Client: The target is the chaperone protein Skp from Gammaproteobacteria: MIVLMQVWGMLAGMTSALADEQGAALSRIGFVDIPYLIDRAPQALEAEQRLETEFAPRQSELELQRAQLAELTARLADASLELQEVEITQLDRETRGLERRIKRNEQDFREELNIQKNNEFKNVRILVLEAIAQFGKQQDYDLIVSDGVLFANKRIDVTERILESLVRENSRLKSAN

The starting antibody Fv, numbered sequentially along each chain, is: VH: QVQLQESGPGLVKPSETLSLTCTVSGFVVFIYDSHWVRQAPGKGLEWLGVIYGEDNTIYNTPFTSRLTISVDTSKNQFSLKLSSVTAADTAVYYCARINIHVIDHWGQGTLVTVSS VL: EIVLTQSPDFQSVTPKEKVTITCRASQSIGHALHWYQQKPDQSPKLLIKHISDLQSGIPSRFSGSGSGTDFTLTINSLEAEDAATYYCQQSYSSILTFGQGTKLEIK

Modelled complex:
Amino acid sequence: MIVLMQVWGMLAGMTSALADEQGAALSRIGFVDIPYLIDRAPQALEAEQRLETEFAPRQSELELQRAQLAELTARLADASLELQEVEITQLDRETRGLERRIKRNEQDFREELNIQKNNEFKNVRILVLEAIAQFGKQQDYDLIVSDGVLFANKRIDVTERILESLVRENSRLKSAN
Amino acid sequence: QVQLQESGPGLVKPSETLSLTCTVSGFVVFIYDSHWVRQAPGKGLEWLGVIYGEDNTIYNTPFTSRLTISVDTSKNQFSLKLSSVTAADTAVYYCARINIHVIDHWGQGTLVTVSS
Amino acid sequence: EIVLTQSPDFQSVTPKEKVTITCRASQSIGHALHWYQQKPDQSPKLLIKHISDLQSGIPSRFSGSGSGTDFTLTINSLEAEDAATYYCQQSYSSILTFGQGTKLEIK
């Protein structure tokens, strides 16, 4: 997964350590690994759990319906059952009806899952980007970059500190309930 | 419990199409990214490609013209087809799930031999 | 393509020794470096994700470190069951790649 982030600057206050070293010319630059944040953020894990909770039962229903269709189809093909004409007609109608229901349910399942997965993914990304911006503002960063970085010294890597804020915010929201 | 199981023919003739299916249980396949990896006998791991979403695929560069990965969400399965195989395609083939960015579960692997 | 080069290719080691395996990326890959263990005739198993995050159920003798382009897997007190091939893998690119592998044997 590749995440692109526009580079933008914020006016940052200077610490006395930065001013002592090189005057006001120094910039506070941070590096953040956004895919790592998304992987580790509790909000992403909760989004995954919401998707599983809603769609796993529907997946199980589709699996059962397909097994029922396979059973009906096998009965129609089994000459040893010696079904009467009225039984064959009734079984064929039931088989065709089930097949249509499965096709509708498969389409609905796929469409709804795709929409909700995209929404959950978008919401997690928004939360991560907001956490990065808040961290930069609160810690007086001028710039935080993520994509297209060929080298970043470990001392400018703020990824774990931002992850801690995502974890803390998630815990606070759970406690407020 | 998350499980992945490869299935398909163990022997494929040269120039034919290798076709494998991964059947998964314990998770809804569409929620995650579905990957194929192979390992030639005595060799290292080689990533083949991924499918995510409905039909978004990324294939490793050497396979872009021969590889098709597909998903059947309703069957909770995903599949691999590799066309025009040669002896160099003899390998153990693994299906795998990525949890967001990391392969966290692997199938048992199935050996496919390309031989006359 | 991001190339991962492991070192050494092979190492014969004595139990209880410290083992270090390195992985060097052809470009910076952030935190997107993962380690797998593959025992003979088994599927690979995830040991460590994102450089240093030890998976549940993996013994604490395993650790990972590094940044940018240079990464290390460490086994602090090797046990016989650790005889396996170890792979690093990057997920920074949309095209995933593995290192060539490091095989550990017990003397």

Consultant: All structures and outcomes here are a model's predictions, plausible but not verified by measurement.

Client: What does F to D at position 27 of VH do?

Consultant: The predicted effect is strongly negative. In CDR-H1, F27 only grazes target E52, and the mutant has no reliable placement. An acid here may repel E52 or unsettle the loop.

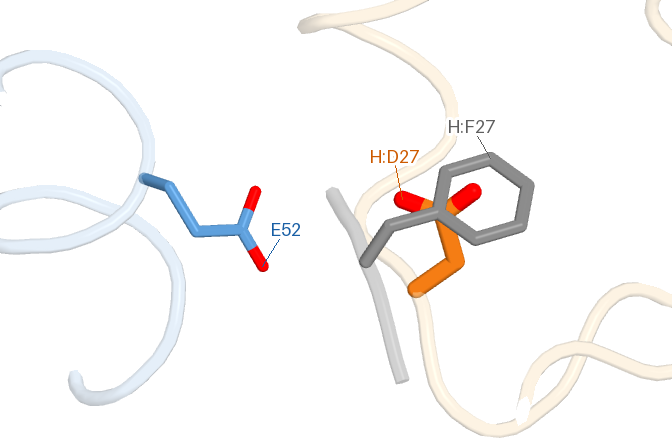
VH F to D at position 27 is shown near target E52, with the old side chain gray, the new orange and the target blue. In every panel, a dashed line is a polar contact in that particular model; only those that persist from model to model count as bonds in the text.

Client: What about VH I to F at position 31, Y to N at 32 and H to N at 101?

Consultant: The modelled interface deteriorates sharply. In the parent, meaning the best design so far, VH I31 rests against target L51 and E52, Y32 hydrogen-bonds to target E48 and E52, and H101 touches target P35. The mutant's placement is uncertain, and no single replacement can be blamed.

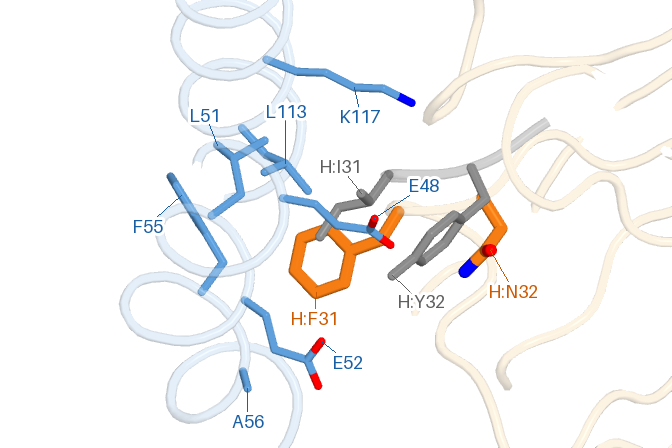
The VH replacements at 31 and 32 appear with target E48, L51 and E52.

Client: And VH I to S at position 31, with VL S to R at position 28?

Consultant: This mutant is predicted to bind far worse, with no dependable pose. Serine may be too small and polar to cover target L51, while arginine could crowd target L150, which VL S28 touches.

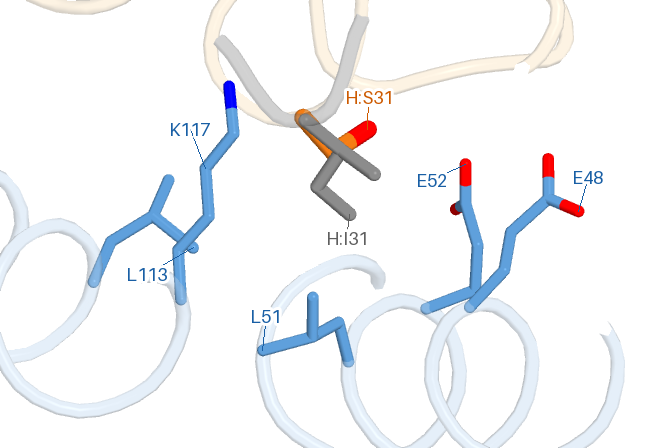
VH I to S at position 31 is overlaid on the parent's pose, near target L51 and E52.

Client: How does VL H to E at position 50 fare?

Consultant: It is predicted to weaken binding. This CDR-L2 histidine lies against target Y36 and hydrogen-bonds to D39. The new pose is unresolved, but glutamate would probably repel that aspartate.

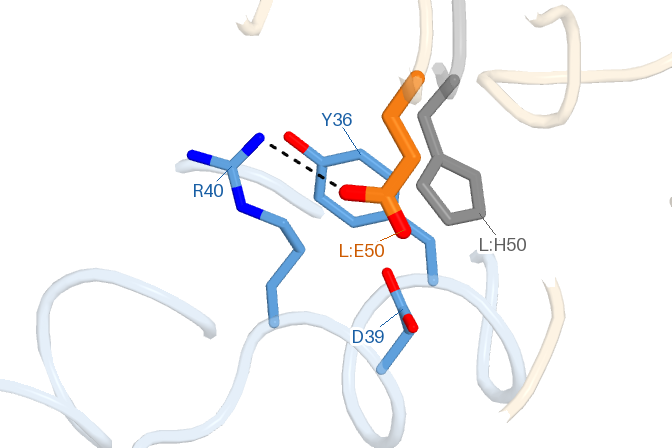
VL H to E at position 50 is drawn with target Y36, D39 and R40.

Client: What of VH N to S at position 99 and H to V at 101?

Consultant: The modelled interface improves greatly, and this mutant becomes the parent. In CDR-H3, N99 only skims target D39 and E48, whereas S99 hydrogen-bonds to E48. VH V101 rests against target D39, and VH I100 gains contact with target A44, although VH Y32 loses its bond to E48. The smaller side chains may together let the loop sit closer.

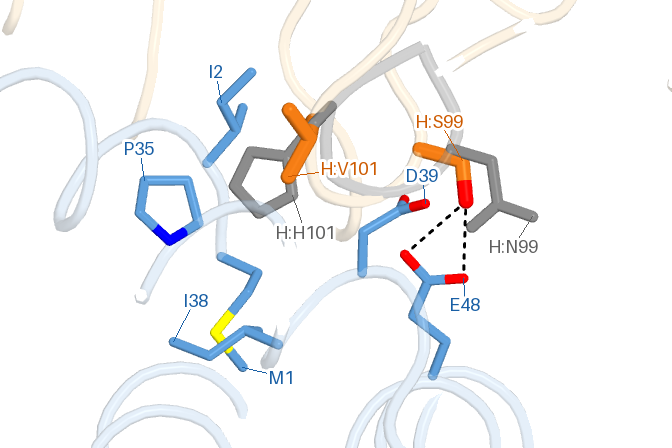
The VH replacements at 99 and 101 appear with target P35, D39 and E48.

Client: And VL G to K at position 30, with D to I at 53?

Consultant: The predicted effect is strongly negative, and no clear pose emerges. Isoleucine cannot keep the salt bridge from VL D53 to target R40. Lysine also adds bulk where glycine just brushes target D33, so either could contribute.

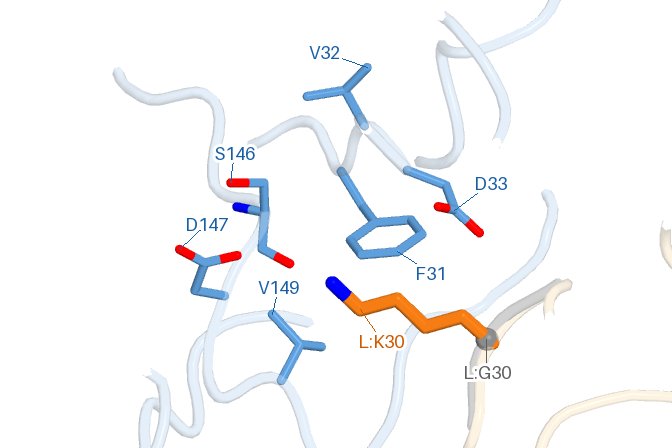
VL G to K at position 30 is overlaid on the parent's pose, near target D33.

Client: What happens with VH F to H at position 27 and H to Q at 35?

Consultant: The mutant is predicted to bind worse. Position 27 still grazes target E52, and neither residue at 35 steadily touches Skp, so the contacts offer no explanation.

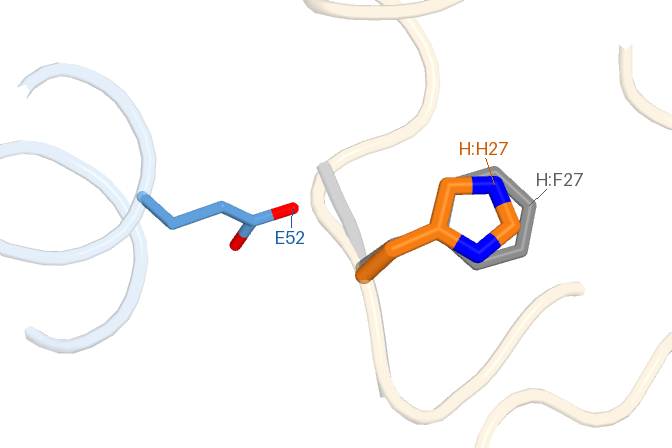
VH F to H at position 27 is shown beside target E52.

Client: Take VH I to F at position 31 and Y to K at 32, plus VL H to I at 50.

Consultant: The modelled interface deteriorates severely, leaving no trustworthy pose. The side chains that hydrogen-bond to target E52 and D39 are both replaced, and phenylalanine may fit poorly among target E48, L51 and E52. Their effects cannot be separated.

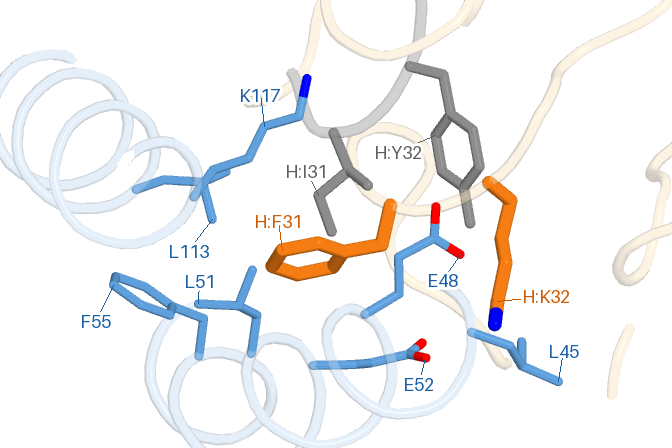
The VH replacements at 31 and 32 are drawn with target E48, L51 and E52.

Client: What about VL G to N at position 30 and H to I at 31?

Consultant: Together they are predicted to weaken binding greatly. In CDR-L1, H31 hydrogen-bonds to target D33 and leans on Y36. The mutant docks differently, with both new residues near target L45, perhaps because that polar anchor is gone.

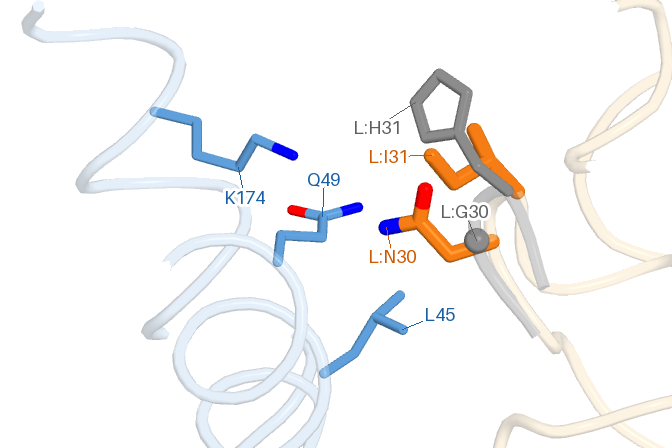
The VL replacements at 30 and 31 appear near target L45 and Q49, with the parent overlaid on the mutant's pose.

Client: And VH I to V at position 98, with VL H to F at position 31?

Consultant: This one is predicted to bind far worse. VH position 98 has no stable target contact either way. VL F31 still meets target Y36 but loses the bonds to D33, suggesting that a ring alone is insufficient, though the VH replacement may also matter.

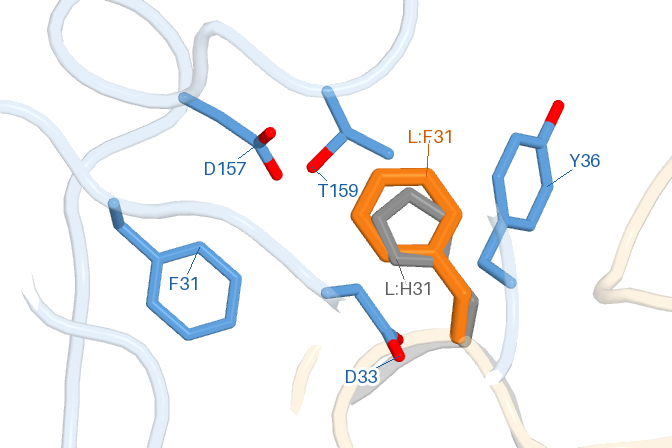
VL H to F at position 31 is shown with target D33 and Y36.

Client: What does VH Y to L at position 32 do alone?

Consultant: Its predicted effect is strongly negative, with no settled pose. Tyrosine lies against target E48 and hydrogen-bonds to E52. Leucine has neither ring nor hydroxyl, so this site probably needs both reach and polarity.

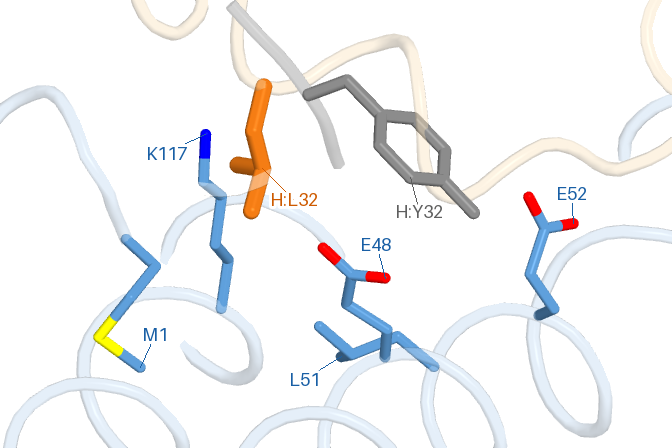
VH Y to L at position 32 is overlaid on the parent's pose, near target E48 and E52.

Client: How about VH V to T at position 28, with VL S to M at 28 and D to N at 53?

Consultant: The modelled interface deteriorates greatly, and the pose shifts. VH T28 adds a hydrogen bond to target E52 but leaves A56, while VL M28 spreads across target V149, L150 and F151. These gains apparently cannot offset losing VL D53's salt bridge to target R40 and VH Y32's bond to E52.

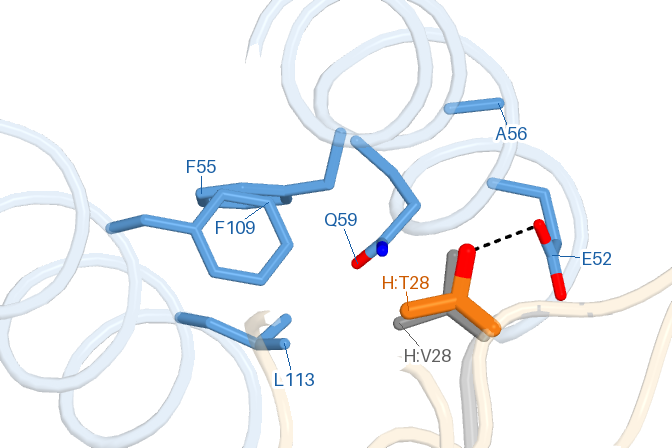
VH V to T at position 28 is drawn with target E52 and A56.

Client: And VH Y to F at position 52, with E to D at 54?

Consultant: Predicted binding is essentially unchanged, so the parent stays. In CDR-H2, position 52 loses contact with target V3, and the shorter D54 gives up the salt bridge to target R110. VH D55 takes over that bridge, which may compensate.

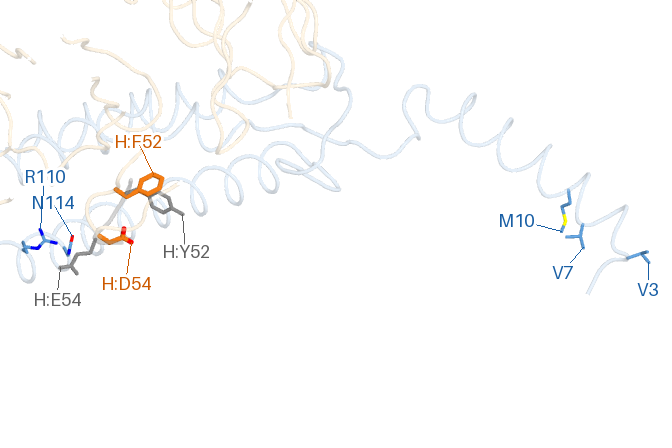
The VH replacements at 52 and 54 appear with target V3, R110 and N114.

Client: What about VH E to Y at position 54?

Consultant: It is predicted to weaken binding. Tyrosine lies along target R110 and hydrogen-bonds to its backbone, but the salt bridge disappears, as does VH I31's contact with target E48. A nearby acid seems to suit this arginine better.

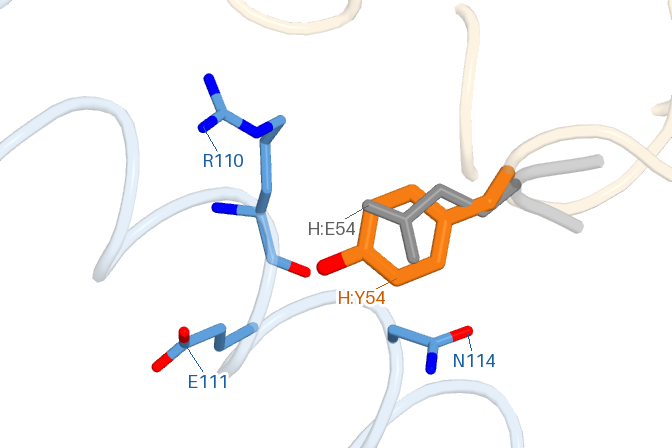
VH E to Y at position 54 is shown with target R110, E111 and N114.

Client: How does VH I to L at position 100 fare?

Consultant: The predicted effect is positive, making this the parent. Leucine keeps the contacts with target I38, D39, A44 and E48 and also reaches L45. Branching farther from the backbone probably fits this helical surface better. The gain comes despite VH E54 losing its salt bridge in this model.

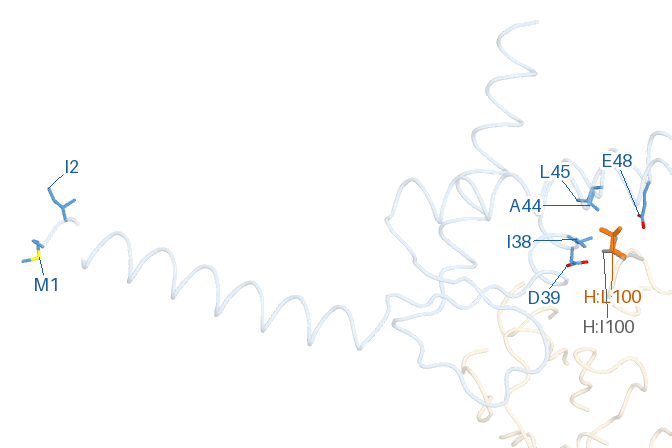
VH I to L at position 100 is drawn with target I38, A44, L45 and E48.

Client: And VH D to L at position 55, I to A at 98 and V to S at 101?

Consultant: This mutant is predicted to bind better, and all three replacements are kept. Where V101 rests against target P35 and D39, S101 hydrogen-bonds to D39, although VL K49 loses its salt bridge there. A hydroxyl plausibly suits that acid, but VH positions 55 and 98, without steady target contacts, could contribute indirectly.

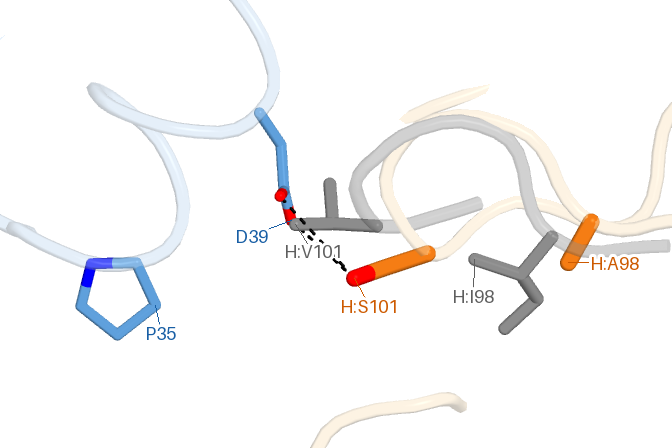
The VH replacements at 98 and 101 appear with target P35 and D39.

Client: Which design ranks highest overall?

Consultant: That last mutant, predicted to bind far better than the start. It carries VH L55, A98, S99, L100 and S101, with VL unchanged: VH: QVQLQESGPGLVKPSETLSLTCTVSGFVVFIYDSHWVRQAPGKGLEWLGVIYGELNTIYNTPFTSRLTISVDTSKNQFSLKLSSVTAADTAVYYCARASLSVIDHWGQGTLVTVSS VL: EIVLTQSPDFQSVTPKEKVTITCRASQSIGHALHWYQQKPDQSPKLLIKHISDLQSGIPSRFSGSGSGTDFTLTINSLEAEDAATYYCQQSYSSILTFGQGTKLEIK

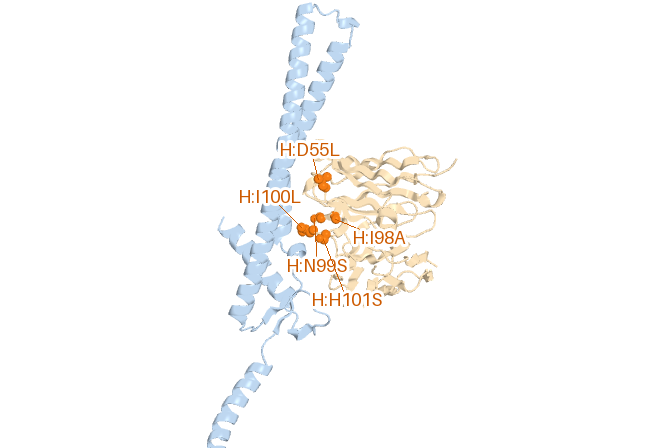
The whole complex shows Skp in pale blue and the binder in pale orange, with side chains differing from the start as orange spheres.

Client: What does this target want from a binder?

Consultant: The predictions favor hydrogen-bond donors facing Skp's acids: VH Y32 for target E52, VH S99 for E48, VH S101 for D39 and VL H31 for D33. Around them, hydrophobic side chains cover the helices: VH V28 on target A56, VH F30 on L113, VH I31 on L51 and VH L100 on A44, L45 and F121. VL H50 lies against target Y36 and R40. Acids suit the arginines, with VL D53 pairing with target R40 and VH E54 again pairing with R110 in the final model.

The predictions argue against acids at VH 27 or VL 50, leucine at VH 32 and tyrosine at VH 54. They also favor keeping VH I31, VL H31 and VL D53, though that evidence comes only from combined replacements.